# Designing a minibinder against a Rhabditida SH3 protein

A tyrosine on a target loop stands out at this site, flanked by arginines and touched by several side chains of the starting binder. The target is an SH3 domain-containing protein from Rhabditida, and the binder is a helical protein of 90 residues.

Target sequence: MIIYSLSTATIYILLEFSLFPFSYVSPFSVLSGGYVVIHEYAPSNGAAPLVLGERVHVVDNGDPDWLHGFREHDRTERLLSFPATCVAMVQPGEQAMKILQNVAVPEIKLRLYRDQVVFAQPDSLHDGKVTVRTAHNAFAPCPLSSLALV

Starting design: MSREERKERLLKKIKALIKIAKKAKKKKPSEEIKFILSELKYLEEYANKPYPPIDFLEEQFKSWKDDLKEFIEKYFGINGEDLIEEIFSQ

Predicted structure:
Amino acid sequence: MIIYSLSTATIYILLEFSLFPFSYVSPFSVLSGGYVVIHEYAPSNGAAPLVLGERVHVVDNGDPDWLHGFREHDRTERLLSFPATCVAMVQPGEQAMKILQNVAVPEIKLRLYRDQVVFAQPDSLHDGKVTVRTAHNAFAPCPLSSLALV
Amino acid sequence: MSREERKERLLKKIKALIKIAKKAKKKKPSEEIKFILSELKYLEEYANKPYPPIDFLEEQFKSWKDDLKEFIEKYFGINGEDLIEEIFSQ
Repeated sequence: MIIYSLSTATIYILLEFSLFPFSYVSPFSVLSGGYVVIHEYAPSNGAAPLVLGERVHVVDNGDPDWLHGFREHDRTERLLSFPATCVAMVQPGEQAMKILQNVAVPEIKLRLYRDQVVFAQPDSLHDGKVTVRTAHNAFAPCPLSSLALV
Repeated sequence: MSREERKERLLKKIKALIKIAKKAKKKKPSEEIKFILSELKYLEEYANKPYPPIDFLEEQFKSWKDDLKEFIEKYFGINGEDLIEEIFSQ
């Protein structure tokens, strides 16, 4: 986990080198480059449903609408196919969270909806509110009391 | 109702509102109209994806009803409330 990278000034390195030894780089934890389930999906083949907040790794796909990947905790890396609409990439330092009840942000004419997955920004808690990013890259202040871990 | 039927019903409503928002933009451009049009186009794109999250999109669209009603009344006057009720009743 990259808690200390939430302080933006200390993060200098994206791991552009693939899986080679990190010996010449990293005083810092590897950034989370995975995806999180933002809408539940029940595969037609009977595999267990992808549930909100579940983390997946996406494997290369030539199809922008149907992704391939595997569950983060599946050590066998069994490939699944799922709609691109059901997942979103987690950016460095973000915490995926679920909206507990509808939140209006009238200043930017945005609404956050119950059960929507959003991404809490690092070091953004001020006066009971956290900045969150939506899956379509809108940023909004959100009461912490309206957020739950997924 | 099937997922496909729900999707098509939702898209019909979204497209109707996009048409109205474009007319409002022509009449009196504003940042508010640009934002509303952008959000409606985002919803249209999302609903047209394979396996769209229909329950979520319907709830998101429904939550816009009062704001859209206010917007329509602002730009089209006394017919705005009736127009919105017609669209949301479909």

All structures and binding effects here come from a prediction model, and none are measured. Each round edits the current lead, the best design so far, and is compared with it. Edited residues always belong to the binder.

## Round 1

What does Glu45Phe do in helix 2, where the glutamate has no steady target contact?

Result: The variant ranks far worse and cannot be placed reliably on the target. It trades a charge for an aromatic ring, but the contacts do not explain the drop.

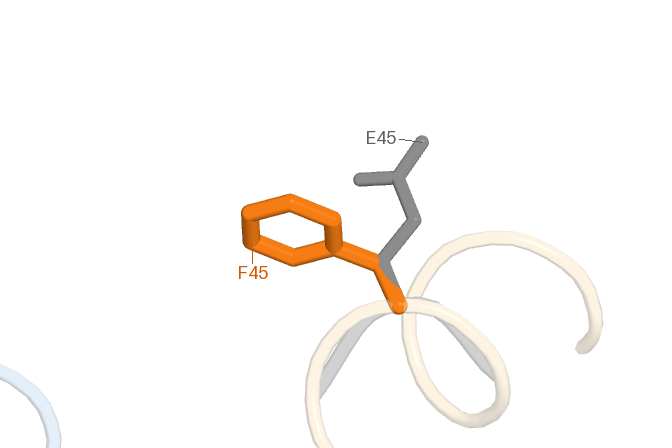
Glu45Phe on the earlier pose, with no target residue nearby; close-ups show old side chains gray, new ones orange and target residues blue. In every panel, a dashed line is a polar contact in that particular model; only those that persist from model to model count as bonds in the text.

## Round 2

Gln60 in helix 3 rests against the target's loop tyrosine, Tyr113. How does Gln60Phe fare?

Result: It is predicted to bind worse, and its binding mode is uncertain. A rigid ring may fit less easily beside that tyrosine than a flexible chain.

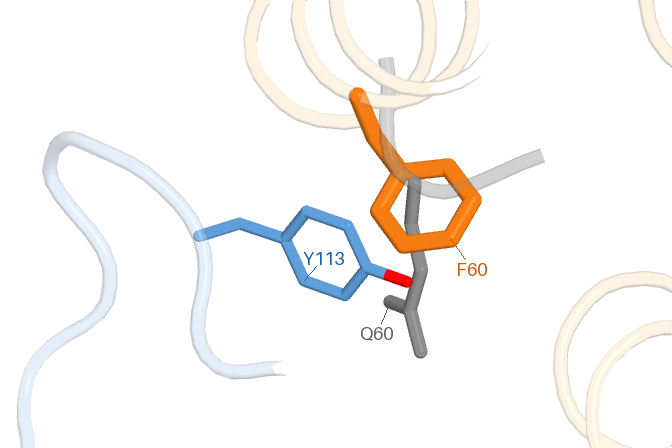
Gln60Phe with target Tyr113.

## Round 3

Lys34 in helix 2 makes no lasting target contact. What follows from reversing its charge with Lys34Asp?

Result: The ranking hardly moves, and the starting design remains the lead. Asp34 also stays free of the target. Binder Phe35 picks up target Leu110 while binder Pro50 loses target Trp66, changes that may cancel.

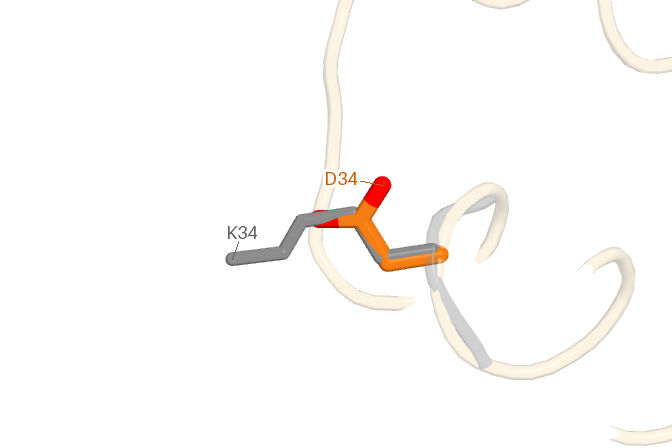
Lys34Asp overlaid on the new pose, with no target residue nearby.

## Round 4

What about Glu32Ala/Tyr46Phe/Phe56Met? Glu32 grazes target Lys109, Tyr46 hydrogen-bonds to target His39 and lies against Thr85, and Phe56 contacts the target's His39, Tyr113 and Gln116.

Result: This combination comes out far behind in the prediction, with no dependable pose. Losing a hydroxyl or a well-surrounded ring could be costly, but the edits cannot be separated.

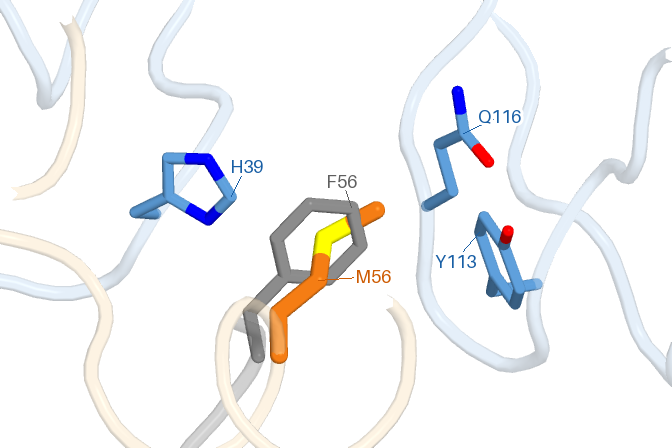
Phe56Met on the earlier pose, with target His39, Tyr113 and Gln116.

## Round 5

How does Lys34Asp/Glu45Phe/Asn79Lys fare, with none of these positions in helices 2 and 4 steadily touching the target?

Result: It ranks better and becomes the current lead. The new side chains also stay off the target, while binder Trp64 gains packing against target Arg111 and binder Pro50 loses target Trp66. Glu45Phe alone ranked far worse, so its effect evidently depends on the surrounding sequence.

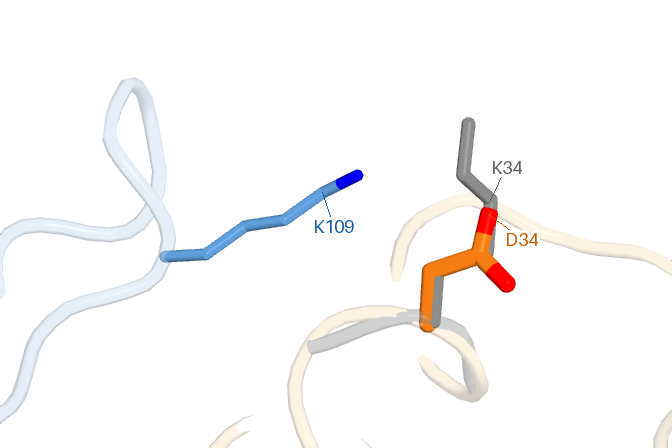
Lys34Asp overlaid on the new pose, with target Lys109.

## Round 6

Glu39 hydrogen-bonds to target Tyr113, and Gln60 leans on the same ring. Tyr51, in a binder loop, nestles against the target's Tyr41, Trp66 and Pro83, with a backbone hydrogen bond to Thr85. What does Glu39Ile/Tyr51Asp/Gln60Phe do?

Result: Predicted binding is far worse, and no convincing pose emerges. Aspartate probably suits that ring-lined patch poorly, though the lost hydrogen bond or Phe60 could also be responsible.

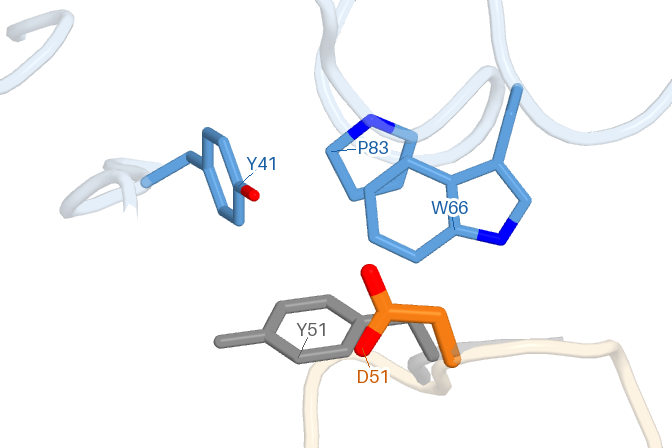
Tyr51Asp on the earlier pose, with target Tyr41, Trp66 and Pro83.

## Round 7

Asp34Lys/Lys79Asn/Ser89Lys restores two starting residues and adds a lysine to helix 4, all at positions without steady target contacts. How does it rank?

Result: It ranks far worse, and its placement is unreliable. As in round 1, Phe45 lacks the company of Asp34 and Lys79, which suggests it needs one or both, although Ser89Lys clouds the comparison.

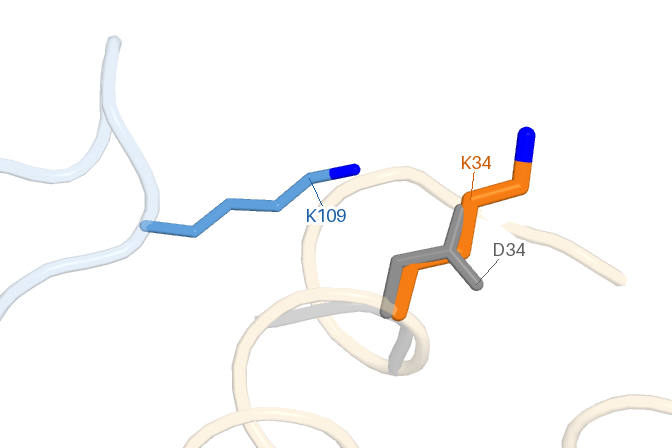
Asp34Lys on the earlier pose, with target Lys109.

## Round 8

In helix 3, Gln60 touches target Tyr113, while Glu59 and Asp66 have no regular target partner. What does Glu59Ile/Gln60Met/Asp66Glu bring?

Result: The variant comes out ahead in the prediction and takes over as lead. Ile59 packs against target Asp115, Met60 keeps the Tyr113 contact, and Glu66 stays free. Binder Phe56 also reaches target Asp115, and binder Tyr51 reaches target Cys86. Removing a negative charge near Asp115 and adding nonpolar surface may both help, but no edit is tested alone.

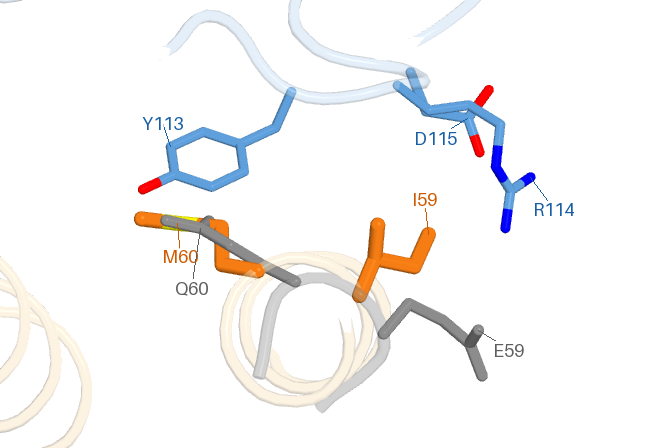
Gln60Met and Glu59Ile with target Tyr113, Arg114 and Asp115.

## Round 9

Trp64 in helix 3 lies against target Arg111 and hydrogen-bonds to target Tyr113. What happens with Trp64Leu?

Result: It is predicted to bind far better and is carried forward as the lead. Leu64 only brushes those two residues. Binder Phe35 now reaches target Arg111, and binder Ile59 reaches target Arg114. Binder Ser63 gains a hydrogen bond to target Asn102 while losing a backbone one to Arg111. The bulky tryptophan may have kept its neighbours from settling onto the target.

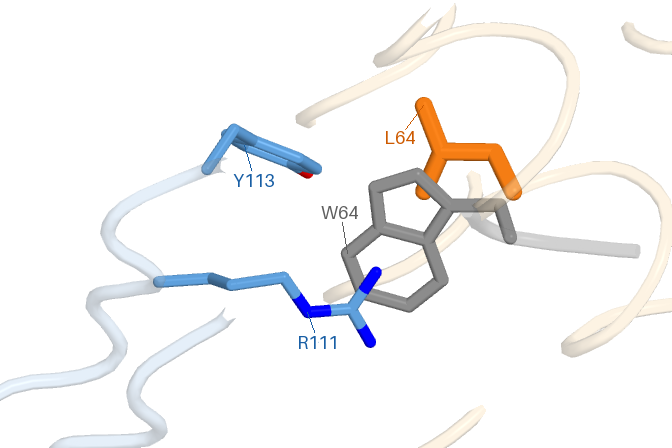
Trp64Leu with target Arg111 and Tyr113.

## Round 10

What about Leu43Met/Tyr46Met/Ser63Asp? Leu43 has no steady target contact. Tyr46 now packs against target Thr85 and His136, hydrogen-bonding to the latter. Ser63 hydrogen-bonds to target Asn102 and Arg111 and touches Tyr113.

Result: The prediction is about level, so the lead stays. Met43 remains off the target, Met46 keeps only Thr85, and Asp63 keeps only Asn102. A new salt bridge from binder Glu31 to target Lys109 may offset losses, which include the bridge from binder Lys49 to target Asp65 and some helix 3 packing.

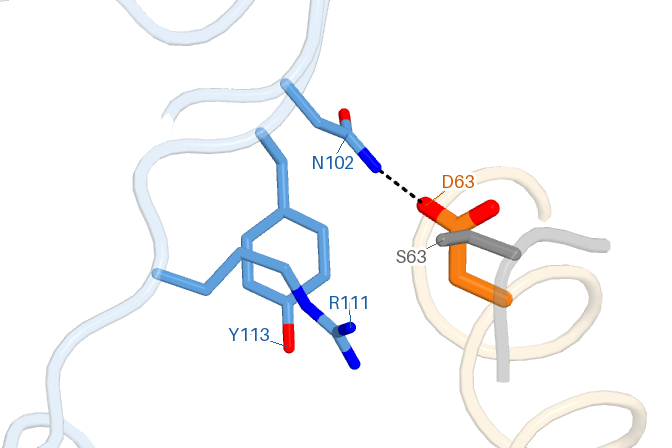
Ser63Asp with target Asn102, Arg111 and Tyr113.

## Round 11

Glu39 bonds to target Tyr113, Tyr46 meets target Thr85 and His136, and Leu64 skims target Arg111 and Tyr113. How does Glu39Ile/Tyr46His/Leu64Asn fare?

Result: It falls far behind in the prediction, without a trustworthy pose. Isoleucine cannot supply the glutamate's hydrogen bond, but the two polar replacements may matter too.

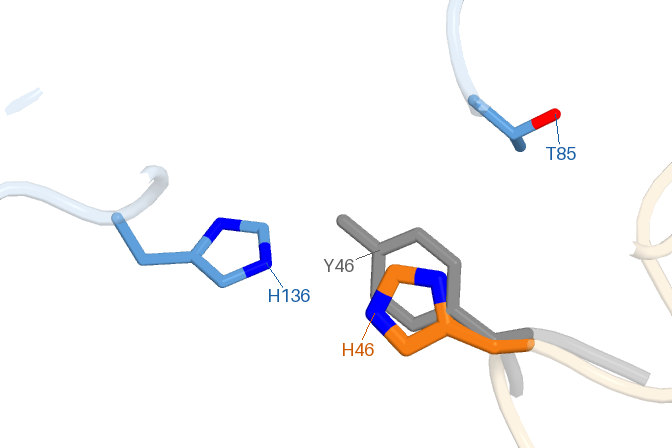
Tyr46His on the earlier pose, with target Thr85 and His136.

## Round 12

What does Glu39Ile/Tyr46Phe/Tyr51Gln do to the binder residues that meet, respectively, the target's Tyr113, its Thr85 and His136, and its patch around Trp66?

Result: The design ranks far worse, and where it would sit is unclear. It removes two hydrogen-bonding groups and the loop's aromatic ring, and any of these losses could contribute.

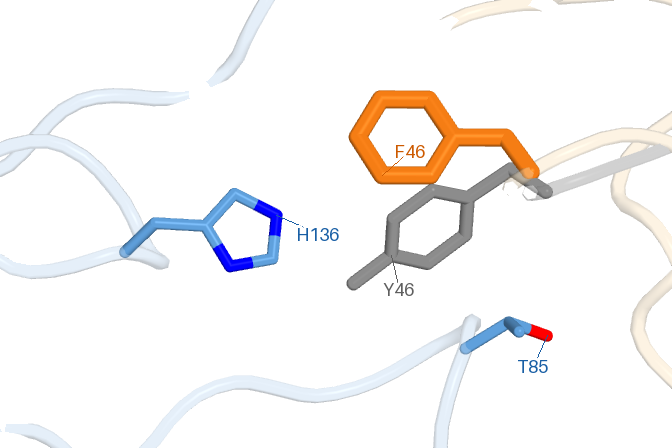
Tyr46Phe on the earlier pose, with target Thr85 and His136.

## Round 13

Phe35 contacts the target's Lys109, Leu110 and Arg111, Tyr46 bonds to target His136, and Tyr51 covers the target's Trp66 patch. What if only hydroxyls change, in Phe35Tyr/Tyr46Phe/Tyr51Phe?

Result: The variant is predicted to bind far worse. Phe51 preserves the old contacts, but Tyr35 retains only Lys109 and Phe46 only Thr85. Binder Tyr42 also loses its packing on target His136, and binder Ile59 loses target Arg114. This points toward position 35 or 46, although Met46 also lost His136 in round 10 without an overall drop.

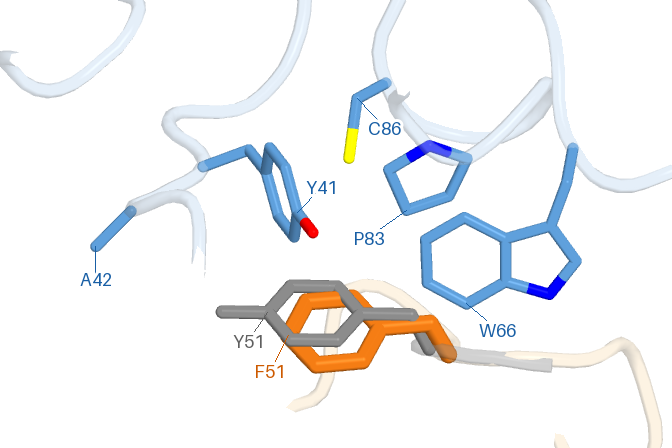
Tyr51Phe with target Tyr41, Ala42, Trp66, Pro83 and Cys86.

## Round 14

Ala47 in helix 2 has no steady hold on the target. Does the extra bulk of Ala47Leu matter?

Result: It ranks about the same and is not kept. Leu47 finds no target partner either, and binder Tyr42 loses its packing on target His136 at little apparent cost.

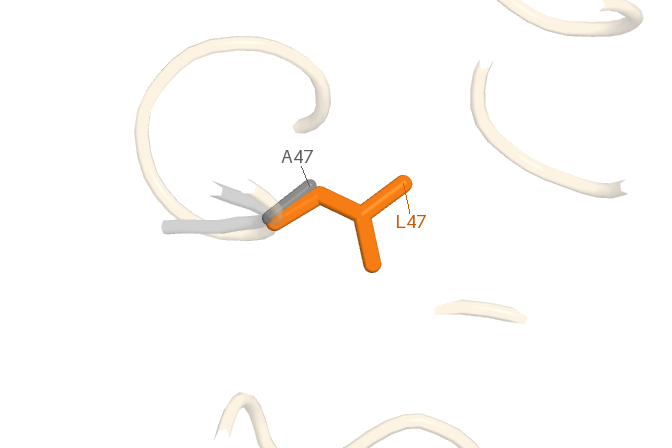
Ala47Leu, with no target residue nearby.

## Round 15

All near target Tyr113, Glu39 bonds to it, Ser63 touches it while bonding to target Asn102 and Arg111, and Leu64 grazes it. What does Glu39Asn/Ser63Thr/Leu64Ala do?

Result: It comes out behind in the prediction. Asn39 scarcely reaches Tyr113, and Ala64 loses touch with the target. Thr63 keeps the Asn102 bond and packs against Arg111 and Tyr113, but no longer bonds to the arginine. The shorter side chains at 39 and 64 may leave this region too loosely held.

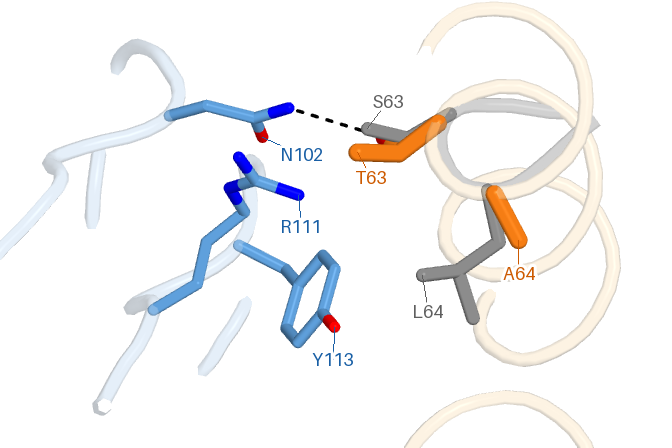
Ser63Thr and Leu64Ala with target Asn102, Arg111 and Tyr113.

## Round 16

Asp82 in helix 4 lacks a steady target contact. How does the charge reversal Asp82Lys fare?

Result: Predicted binding is essentially unchanged, and the lead stands. Lys82 also stays clear of the target, probably too distant for its charge to count.

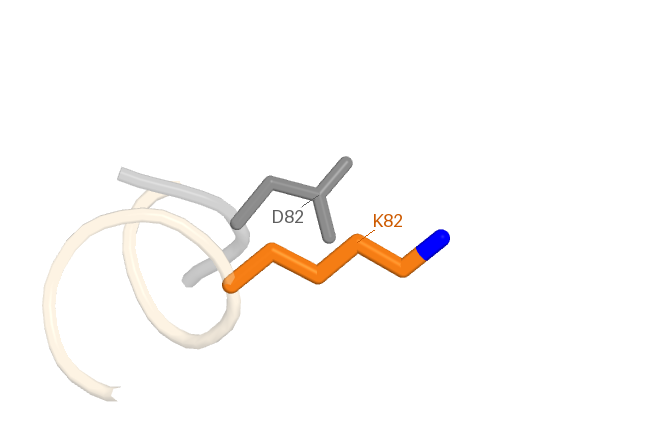
Asp82Lys, with no target residue nearby.

## Round 17

What does Lys7Arg do in helix 1, where the lysine makes no steady target contact?

Result: The two rank about equally, so the edit is left out. Arg7 keeps the same charge away from the interface, which likely explains the small effect.

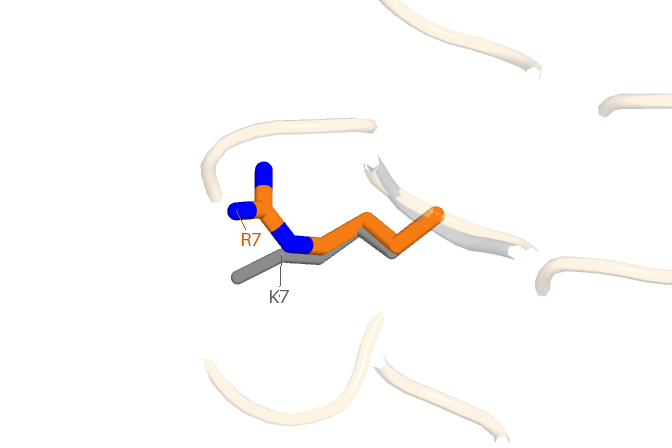
Lys7Arg, with no target residue nearby.

## Which design ranks best overall?

The round 9 design does, carrying Lys34Asp/Glu45Phe/Glu59Ile/Gln60Met/Trp64Leu/Asp66Glu/Asn79Lys. It is predicted to bind far better than the start, with a confidently modelled interface.

Final design: MSREERKERLLKKIKALIKIAKKAKKKKPSEEIDFILSELKYLEFYANKPYPPIDFLEIMFKSLKEDLKEFIEKYFGIKGEDLIEEIFSQ

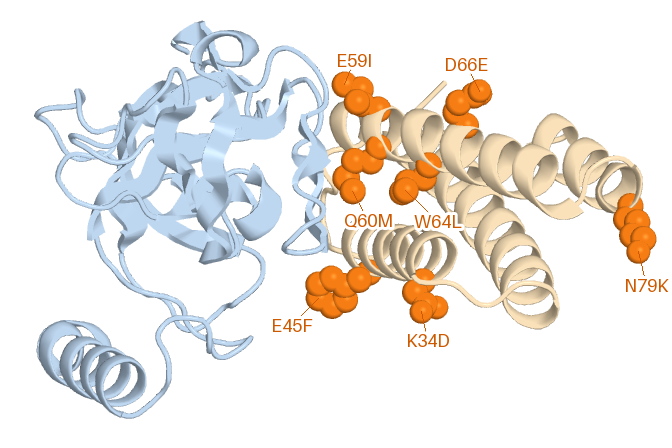
The final complex, target pale blue and binder pale orange, with side chains that differ from the start as orange spheres.

## What does this target want from a binder?

The predictions favor surrounding target Tyr113 with the binder's aromatic Phe56, flexible Met60, hydrogen-bonding Glu39 and small, polar Ser63, which also bonds to target Asn102 and Arg111. Leucine is strongly preferred to tryptophan at binder position 64, the clearest gain from a single edit.

Nearby, the best design lays nonpolar Phe35 along target residues 109 to 111 and Ile59 against target Arg114 and Asp115. Across the site, the Tyr51 ring sits against the target's Tyr41, Trp66 and Pro83, while binder Tyr42 and Tyr46 bond to target His136. Salt bridges join binder Asp67 to target Arg111 and binder Lys49 to target Asp65.

The predictions disfavor Phe60, and Phe45 without Asp34 and Lys79. Designs that replace Glu39, remove the ring at 51 or carry Phe46 all rank lower, though these edits appear only in combinations, so their individual costs remain uncertain.